# Shaping a minibinder for sarcosine oxidase subunit gamma

How can a small protein cover a surface where oily and polar groups lie side by side? This site on sarcosine oxidase subunit gamma, from Alphaproteobacteria, mixes tryptophan, proline and alanine with threonine, histidine and positively charged side chains. Burying nonpolar surface is generally favorable, but polar groups that lose their water need new hydrogen-bond partners.

All structures and outcomes described here are computed, not measured.

Target sequence: MASLTPTTALGGTIPFDETIGGNRIREVSDAAMASLAMLKGQGAAFKKAAASRLGELPAPGHAVGHAAGHGEGGNHASTIWMGPDQYLVEGIDAATLAATFGASAAITDQSDAWVRFDVTGGDVVAMLERLSGADTRRMQAGSATRTAIHHMHCVIVCRAGGTDFTILGPRSSAASLHDALMAAATSL

Starting binder, 65 residues: MRDYPNKLFFLQSKKTGAFYLLWYDEDEDEFIVYDQNGEEPDEEEKQEIVDAFLNGDFIEYPVSQ

Backbone model:
Amino acid sequence: MASLTPTTALGGTIPFDETIGGNRIREVSDAAMASLAMLKGQGAAFKKAAASRLGELPAPGHAVGHAAGHGEGGNHASTIWMGPDQYLVEGIDAATLAATFGASAAITDQSDAWVRFDVTGGDVVAMLERLSGADTRRMQAGSATRTAIHHMHCVIVCRAGGTDFTILGPRSSAASLHDALMAAATSL
Amino acid sequence: MRDYPNKLFFLQSKKTGAFYLLWYDEDEDEFIVYDQNGEEPDEEEKQEIVDAFLNGDFIEYPVSQ
């Protein structure tokens, strides 16, 4: 049998999804990811396009959910602030963003650049405190921050305070990030 | 002032472990500093962070974007 089977970031045919103690670790492998960067001099056009497709843009240190991503498989979809005039958009493909933003933005498909794990449960903050110096105990829904997990440059997004977080890391490091998450969950 | 292009730096203090995002704005010839909460420090703290960066007092992480 010679078939082209889509593989997850971890190299499987189905996404990882297991509960360890009180915490569920779930690989999310079907969400579109794209970088979105405002071009110099295009602020008005960029904001108008954003309002039409995304809604409100996130302030520094935040992510904002967008209507276009709602209802797509039950996964959280948001626009994440990544730096001045730079965003990571979940749940909308790069072609749609390019059509919407036109000359006002540089857009790159990053669906193959990231691995995403959603971590949920009553002990998630204790788990993440073993991995990252980010203050996950204080994060509220919509908080988003860059951090390091075992020297991997990651993004943590709080979806619900205390219980629901998304961890984005380099897709090339998916196995290392998964191992770190599993070790932290097991050690509780 | 060193000649930096518009560039994003993700930094961890070797002393405290705190993380910062620095952005060099070429048009204004200045750094903008964000802490992990997305907040800008006051001018005195900003200058201390920029000075520490220029002195090599941070661990720099590659920025994927």

At the start, the binder's strands set Phe10 against target Arg146, Thr147 and His153, and Phe19 against target Ala148. Binder Leu21, Trp23 and Tyr34 share a patch formed by target Pro60, Trp81 and Pro84, and loops add further contacts.

Each trial mutates the best binder so far, called the template, and is compared with it.

## Trial 1

What does p.Leu21Phe + p.Gln65Met do?

Result: The pair is predicted to be strongly deleterious, and the template stays. Binder Leu21, in the second strand, rests on target Trp81, while the binder's terminal Gln65 only grazes target Ser35, Gln86 and Gln110. The variant cannot be placed reliably on the target. A rigid phenyl ring may crowd the leucine's space, but neither mutation is tested alone.

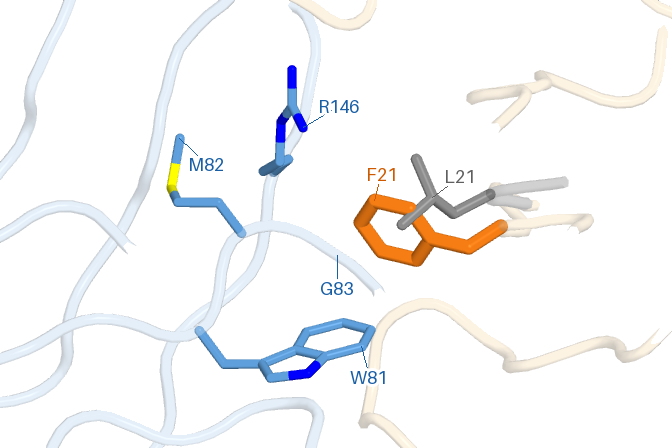
Binder p.Leu21Phe beside target Trp81, Met82, Gly83 and Arg146, with the old side chain gray, the new one orange and target residues blue. In every panel, a dashed line is a polar contact in that particular model; the description keeps to bonds found in a majority of the models.

## Trial 2

How does p.Phe10Trp + p.Ser64Tyr fare?

Result: It comes out far behind in the prediction and is dropped. Binder Phe10, in the first strand, lies against target Arg146, Thr147 and His153, and binder Ser64 brushes target Trp114 from a loop. With both enlarged, no dependable binding arrangement emerges. Either new ring could be too bulky.

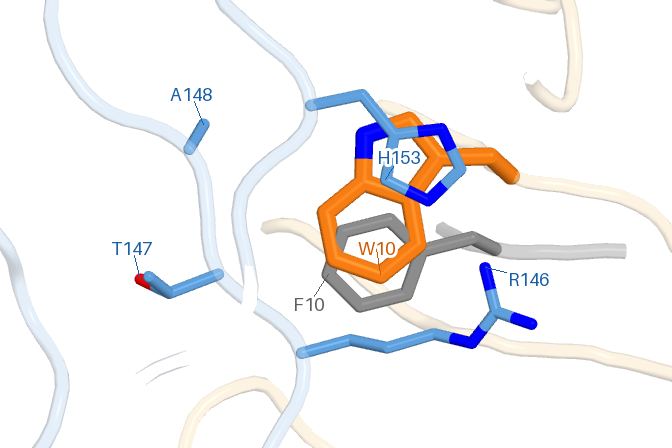
Binder p.Phe10Trp with target Arg146, Thr147, Ala148 and His153.

## Trial 3

What follows from p.Leu54Lys + p.Val63Ile?

Result: This is a predicted gain, and the variant becomes the template. In the binder's tail, Val63 only skims target Arg146 and His153, whereas Ile63, larger by one carbon, settles against that histidine. Helix position 54 makes no lasting target contact as leucine or lysine. The closer packing is the likelier cause, though a contribution from the lysine cannot be excluded.

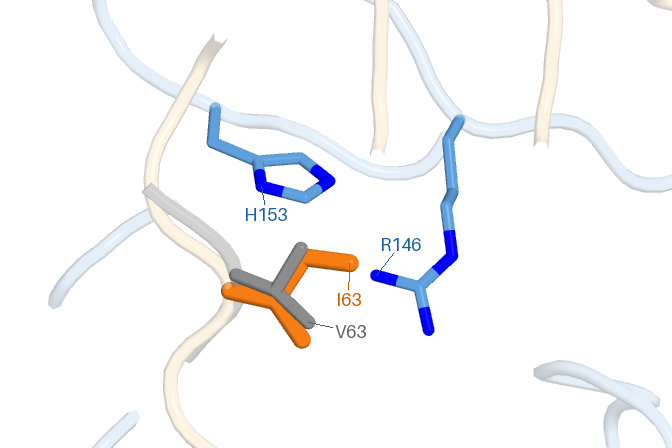
Binder p.Val63Ile with target Arg146 and His153.

## Trial 4

What is the effect of p.Leu21Val?

Result: A large predicted loss leaves the template unchanged. Binder Leu21 reaches target Trp81, but the shorter valine merely grazes target Arg146. Binder Phe19 also loses its contact with target Gly133, and binder Ile63 with target His153. Nonpolar character alone seems insufficient here, and leucine's reach may help seat the wider interface.

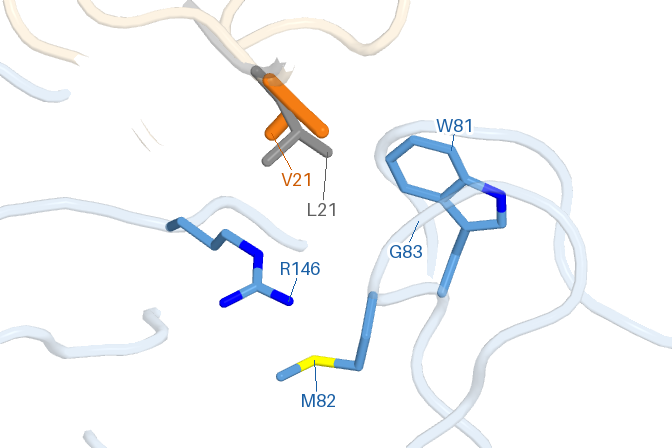
Binder p.Leu21Val with target Trp81, Met82, Gly83 and Arg146.

## Trial 5

How does the design respond to p.Tyr34Val?

Result: The mutation is predicted to impair binding severely and is not kept. From the third strand, binder Tyr34 covers target Pro60, Trp81 and Pro84. With valine, the binder sits differently, and position 34 meets target His153 instead. Aromatic rings pack well against proline and tryptophan, and a small branched side chain probably cannot span that patch.

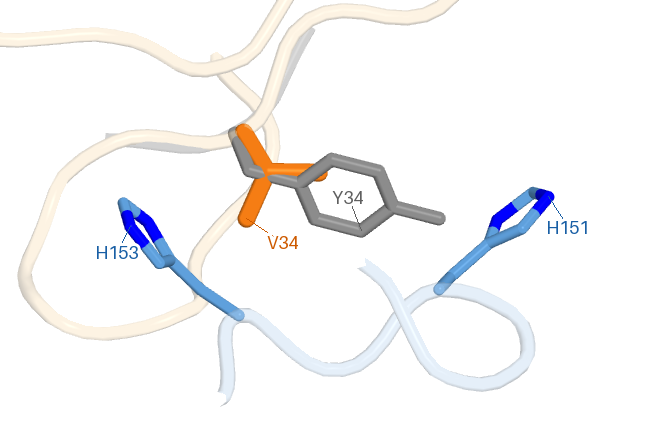
Binder p.Tyr34Val with target His151 and His153, the earlier binder overlaid on the variant's pose.

## Trial 6

What happens with p.Phe10Arg + p.Gln36Glu?

Result: These mutations are expected to hurt badly, so the template stands. It has binder Phe10 against target Arg146, Thr147 and His153, and its loop residue Gln36 in a backbone hydrogen bond with target Thr145. The variant's placement is too uncertain to show what replaces them. Repulsion between the new arginine and target Arg146 is plausible, but the glutamate may also matter.

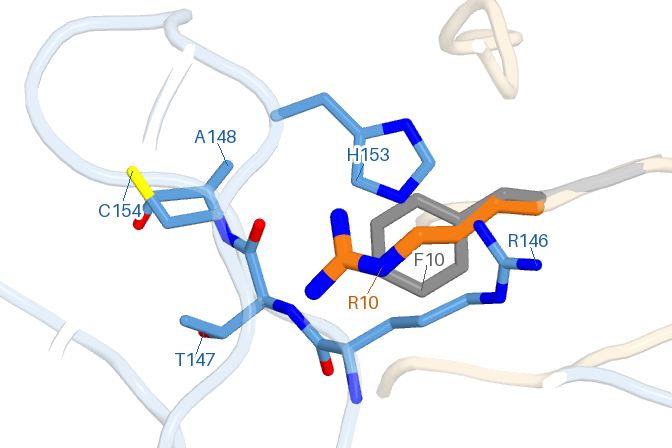
Binder p.Phe10Arg with target Arg146, Thr147 and His153, the variant overlaid on the earlier design's pose.

## Trial 7

Where does p.Tyr34Arg + p.Gln36Arg lead?

Result: It leads to a large predicted loss and is discarded. No credible complex forms in the model, whereas the template has Tyr34 on target Pro60, Trp81 and Pro84, and a backbone hydrogen bond from Gln36 to target Thr145. Arginine may be a poor substitute on that nonpolar patch, and extra positive charge near target Arg146 could add to the cost.

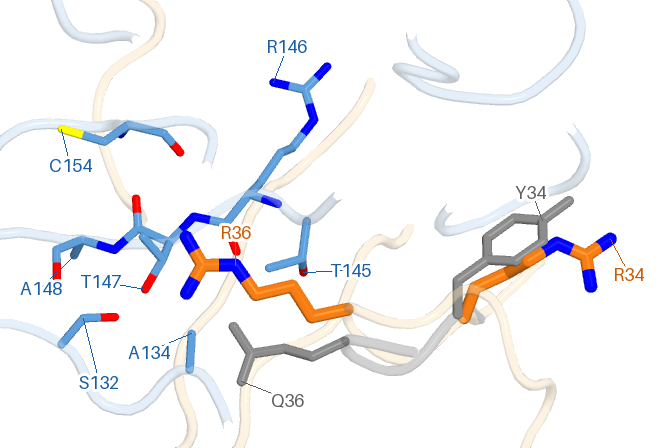
Binder p.Tyr34Arg + p.Gln36Arg with target Ala134, Thr145, Arg146 and Thr147, the variant overlaid on the earlier design's pose.

## Trial 8

How does p.Leu21Phe + p.Tyr61Asp compare with the template?

Result: The prediction puts it far behind, and neither mutation is retained. Binder Leu21 normally touches target Trp81, and binder Tyr61 leans from a loop onto target Ala148 and His151. The variant has no well-defined position on the target. Phenylalanine again accompanies a steep drop, though trading the tyrosine ring for a short, charged side chain could be costly too.

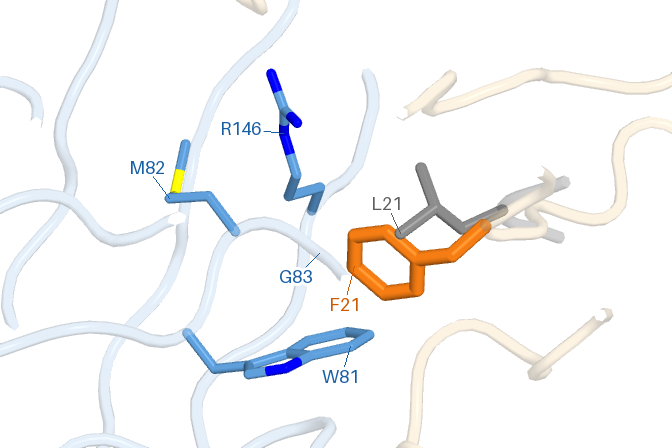
Binder p.Leu21Phe with target Trp81, Met82, Gly83 and Arg146.

## Trial 9

What does p.Tyr34Ile change?

Result: It is predicted to be highly deleterious, and the template keeps its tyrosine. The binder shifts, putting Ile34 against target His151 and His153, whereas Tyr34 lies on target Pro60, Trp81 and Pro84. Isoleucine behaves much like valine, which suggests that this patch needs tyrosine's broad, flat shape as well as nonpolar surface.

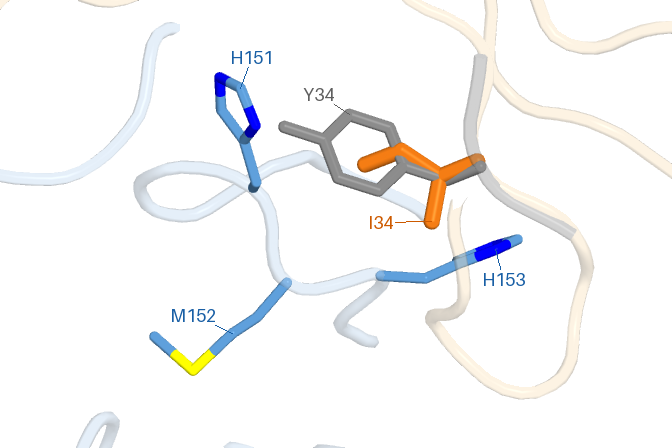
Binder p.Tyr34Ile with target His151, Met152 and His153, the earlier binder overlaid on the variant's pose.

## Trial 10

What comes of p.Phe19His?

Result: This mutation is expected to hurt and is set aside. In the template's second strand, Phe19 contacts target Gly133, Thr147 and Ala148. Histidine keeps only the contact with the threonine. Its smaller, more polar ring appears to give up packing without supplying a hydrogen bond in return.

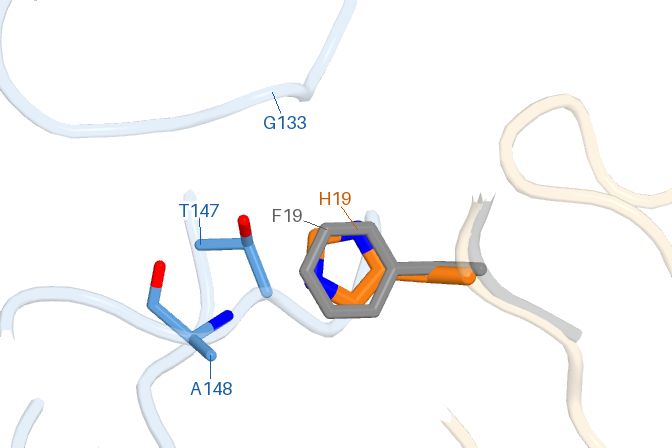
Binder p.Phe19His with target Gly133, Thr147 and Ala148.

## Trial 11

How does p.Phe10Lys + p.Leu21Phe perform?

Result: The pair is predicted to impair binding greatly, and the template stays. It alters both binder Phe10, which lies on target Arg146, Thr147 and His153, and binder Leu21, which lies on target Trp81. No trustworthy arrangement remains to inspect. Positive charge beside the target's arginine and crowding beside its tryptophan are both possible explanations.

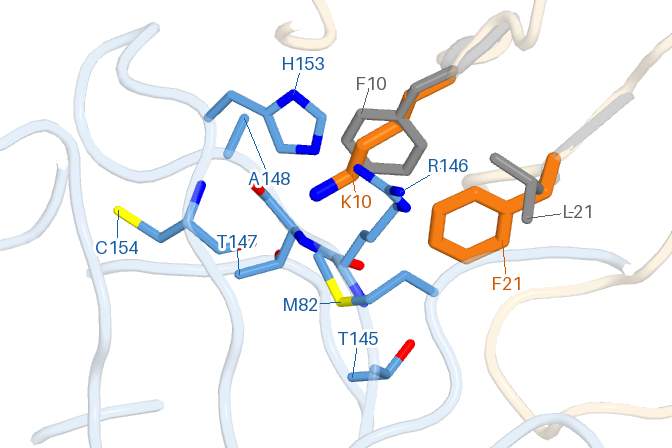
Binder p.Phe10Lys + p.Leu21Phe with target Met82, Arg146, Thr147 and His153, the variant overlaid on the earlier design's pose.

## Trial 12

What is the outcome of p.Gln12Glu + p.Trp23Tyr?

Result: The variant comes out ahead in the prediction and is the new template. In the second strand, binder Tyr23 rests on target Pro84 just as tryptophan does. In the first, binder Glu12 lightly touches target Ala148, where glutamine has no steady contact. Elsewhere, binder Tyr61 gains packing against target His153. These modest changes do not reveal which mutation is responsible.

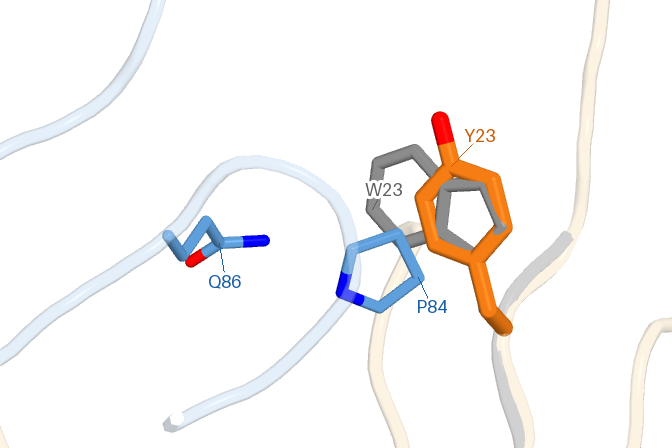
Binder p.Trp23Tyr with target Pro84 and Gln86.

## Trial 13

What does p.Phe10Gln + p.Leu21Trp bring?

Result: It brings a large predicted loss and is not carried forward. The template's Leu21 fits against target Trp81 and Arg146, and its Phe10 against target Arg146, Thr147 and His153. The variant cannot be positioned with confidence. Tryptophan may overfill the leucine's space, while glutamine removes an aromatic surface next door.

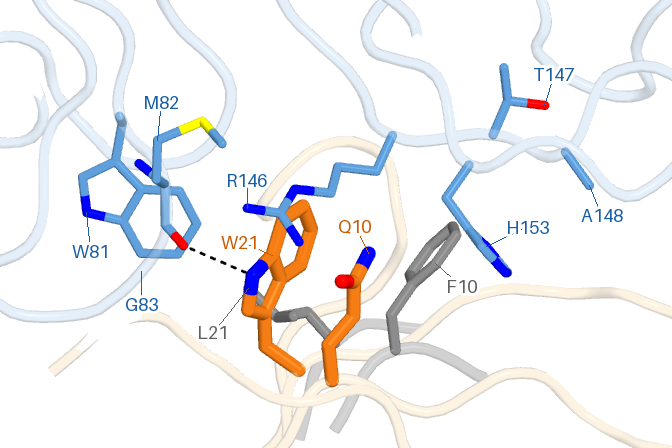
Binder p.Phe10Gln + p.Leu21Trp with target Trp81, Arg146, Thr147 and His153.

## Trial 14

How does p.Tyr61Val turn out?

Result: It is predicted to be deleterious, so tyrosine remains. Binder Tyr61 spans target Ala148, His151 and His153, but valine scarcely reaches the last of these. Neighboring binder Pro62 loses its backbone hydrogen bond with target His153, and binder Phe19 loses contact with target Gly133. The ring probably helps hold this loop against the target.

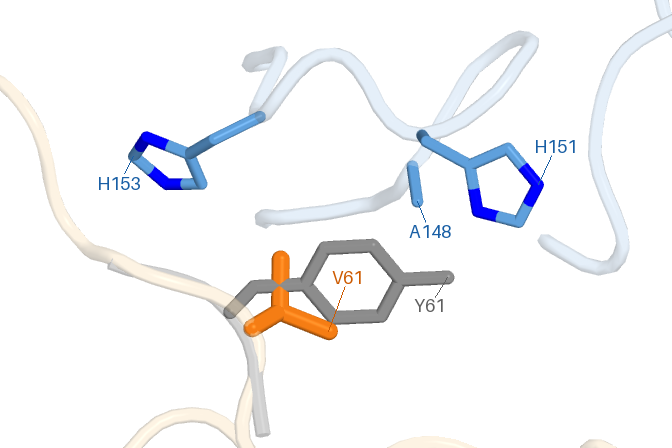
Binder p.Tyr61Val with target Ala148, His151 and His153.

## Trial 15

What happens with p.Phe19Glu + p.Asn37Met?

Result: The pair is predicted to be neutral, and the template is unchanged. Binder Phe19 lies against target Gly133, Thr147 and Ala148. Glutamate keeps the packing with the threonine and forms hydrogen bonds with it and with the alanine's backbone. Binder loop position 37 only brushes the target around Pro60 and Gly61, as either asparagine or methionine.

Binder Phe10 also gains contact with target Ala148, and binder Tyr61 a hydrogen bond with target His151. Polar bonds may repay the lost packing in a way that histidine at position 19 does not, although the methionine's share is unknown.

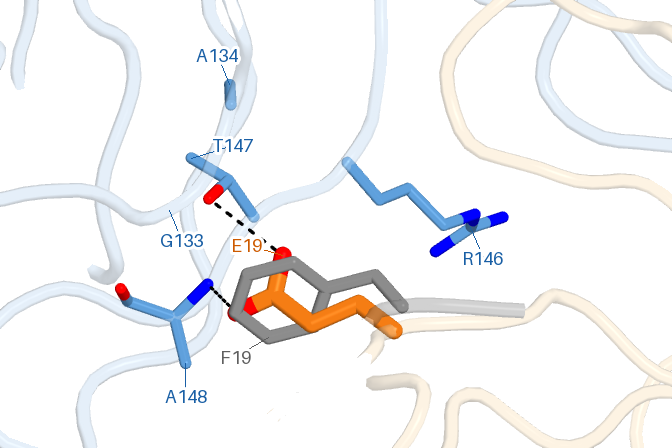
Binder p.Phe19Glu with target Gly133, Thr147 and Ala148.

## Trial 16

How does p.Phe10Gln + p.Gln36Thr fare?

Result: It falls far behind in the prediction and is dropped. Binder Gln10 keeps phenylalanine's contact with target Arg146 but not those with target Thr147 and His153, and binder Tyr61 also loses its packing against that histidine. Binder Thr36 preserves the backbone hydrogen bond with target Thr145. This points toward the missing phenyl ring, without isolating it as the cause.

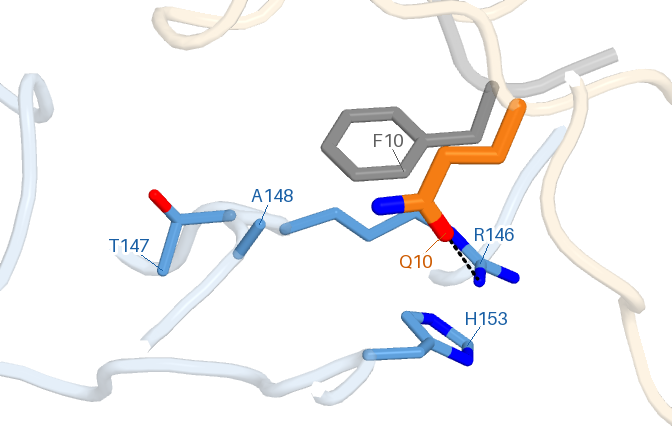
Binder p.Phe10Gln with target Arg146, Thr147, Ala148 and His153.

## Trial 17

What is the effect of p.Ser64Ile?

Result: The mutation is predicted to improve binding and joins the template. Binder Ser64 has no lasting target contact at this stage, whereas isoleucine nestles against target Ala113 and Trp114. Binder Gln36 gains a hydrogen bond with target Thr147, while binder Phe19 loses packing with target Gly133 and Thr147, and binder Tyr61 with target His153. Covering a new nonpolar patch, together with the added bond, apparently outweighs those losses.

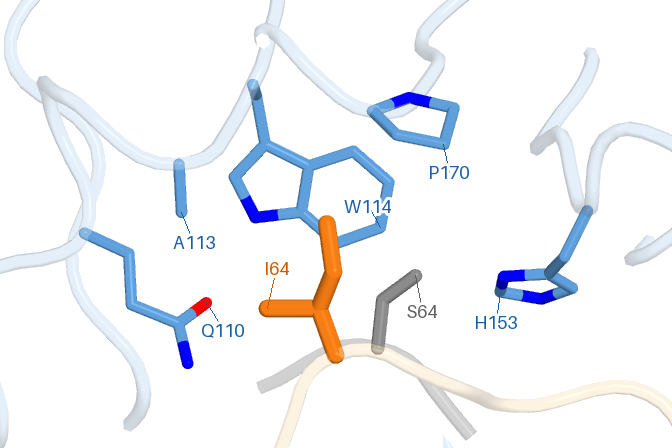
Binder p.Ser64Ile with target Gln110, Ala113, Trp114 and Pro170.

## Trial 18

What does p.Asp42Ser do?

Result: The prediction is essentially unchanged, and the template stays. Binder position 42 lies in a loop and makes no consistent target contact as aspartate or serine, which probably explains why removing its charge matters so little.

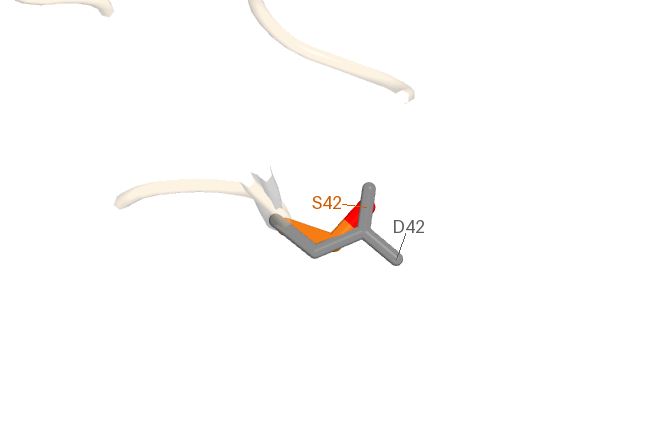
Binder p.Asp42Ser, with no target residue near enough to be drawn.

## Which design is best overall?

The variant from trial 17 is best, carrying p.Gln12Glu + p.Trp23Tyr + p.Leu54Lys + p.Val63Ile + p.Ser64Ile. It comes out far ahead of the starting binder in the prediction, and its interface is modelled with confidence.

Final sequence: MRDYPNKLFFLESKKTGAFYLLYYDEDEDEFIVYDQNGEEPDEEEKQEIVDAFKNGDFIEYPIIQ

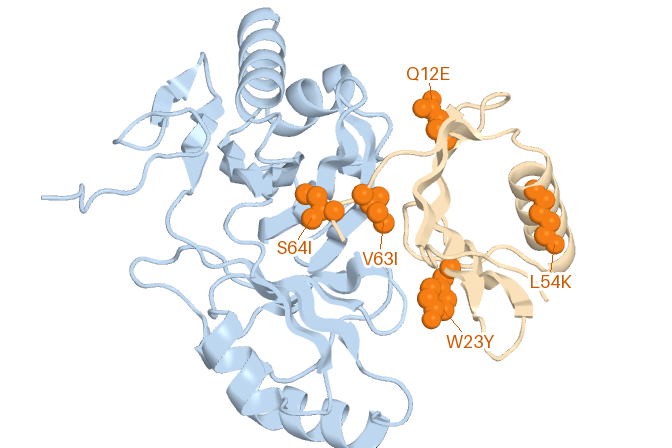
The whole final complex, with the target pale blue, the binder pale orange and side chains that differ from the start as orange spheres.

## What does this target want from a binder?

The predictions favor a closely fitted nonpolar center on the binder's strands: Phe10 against target Arg146, Thr147 and His153, Leu21 against target Trp81 and Arg146, and Tyr34 across target Pro60, Trp81 and Pro84. Single mutations support the leucine and tyrosine, while the case for Phe10 rests on paired changes.

In the binder's tail, they favor aromatic Tyr61 against target Ala148 and His151, and branched, nonpolar Ile64 against target Ala113 and Trp114. Binder Ile63 on target His153 and binder Tyr23 on target Pro84 each belong to a pair predicted to be beneficial.

Polar contacts complete the interface. Binder Gln36 forms hydrogen bonds along target Thr145 to Thr147, and binder Asp27 forms a salt bridge with target Lys40 that no trial tests. Binder position 19 accepts phenylalanine or, in one paired change, a hydrogen-bonding glutamate.

The predictions argue against valine at binder positions 21, 34 and 61, isoleucine at 34 and histidine at 19. With less certainty about individual causes, they also disfavor aromatic rings at 21, charged side chains at 34, 36 or 61, and larger, polar or positively charged replacements for Phe10.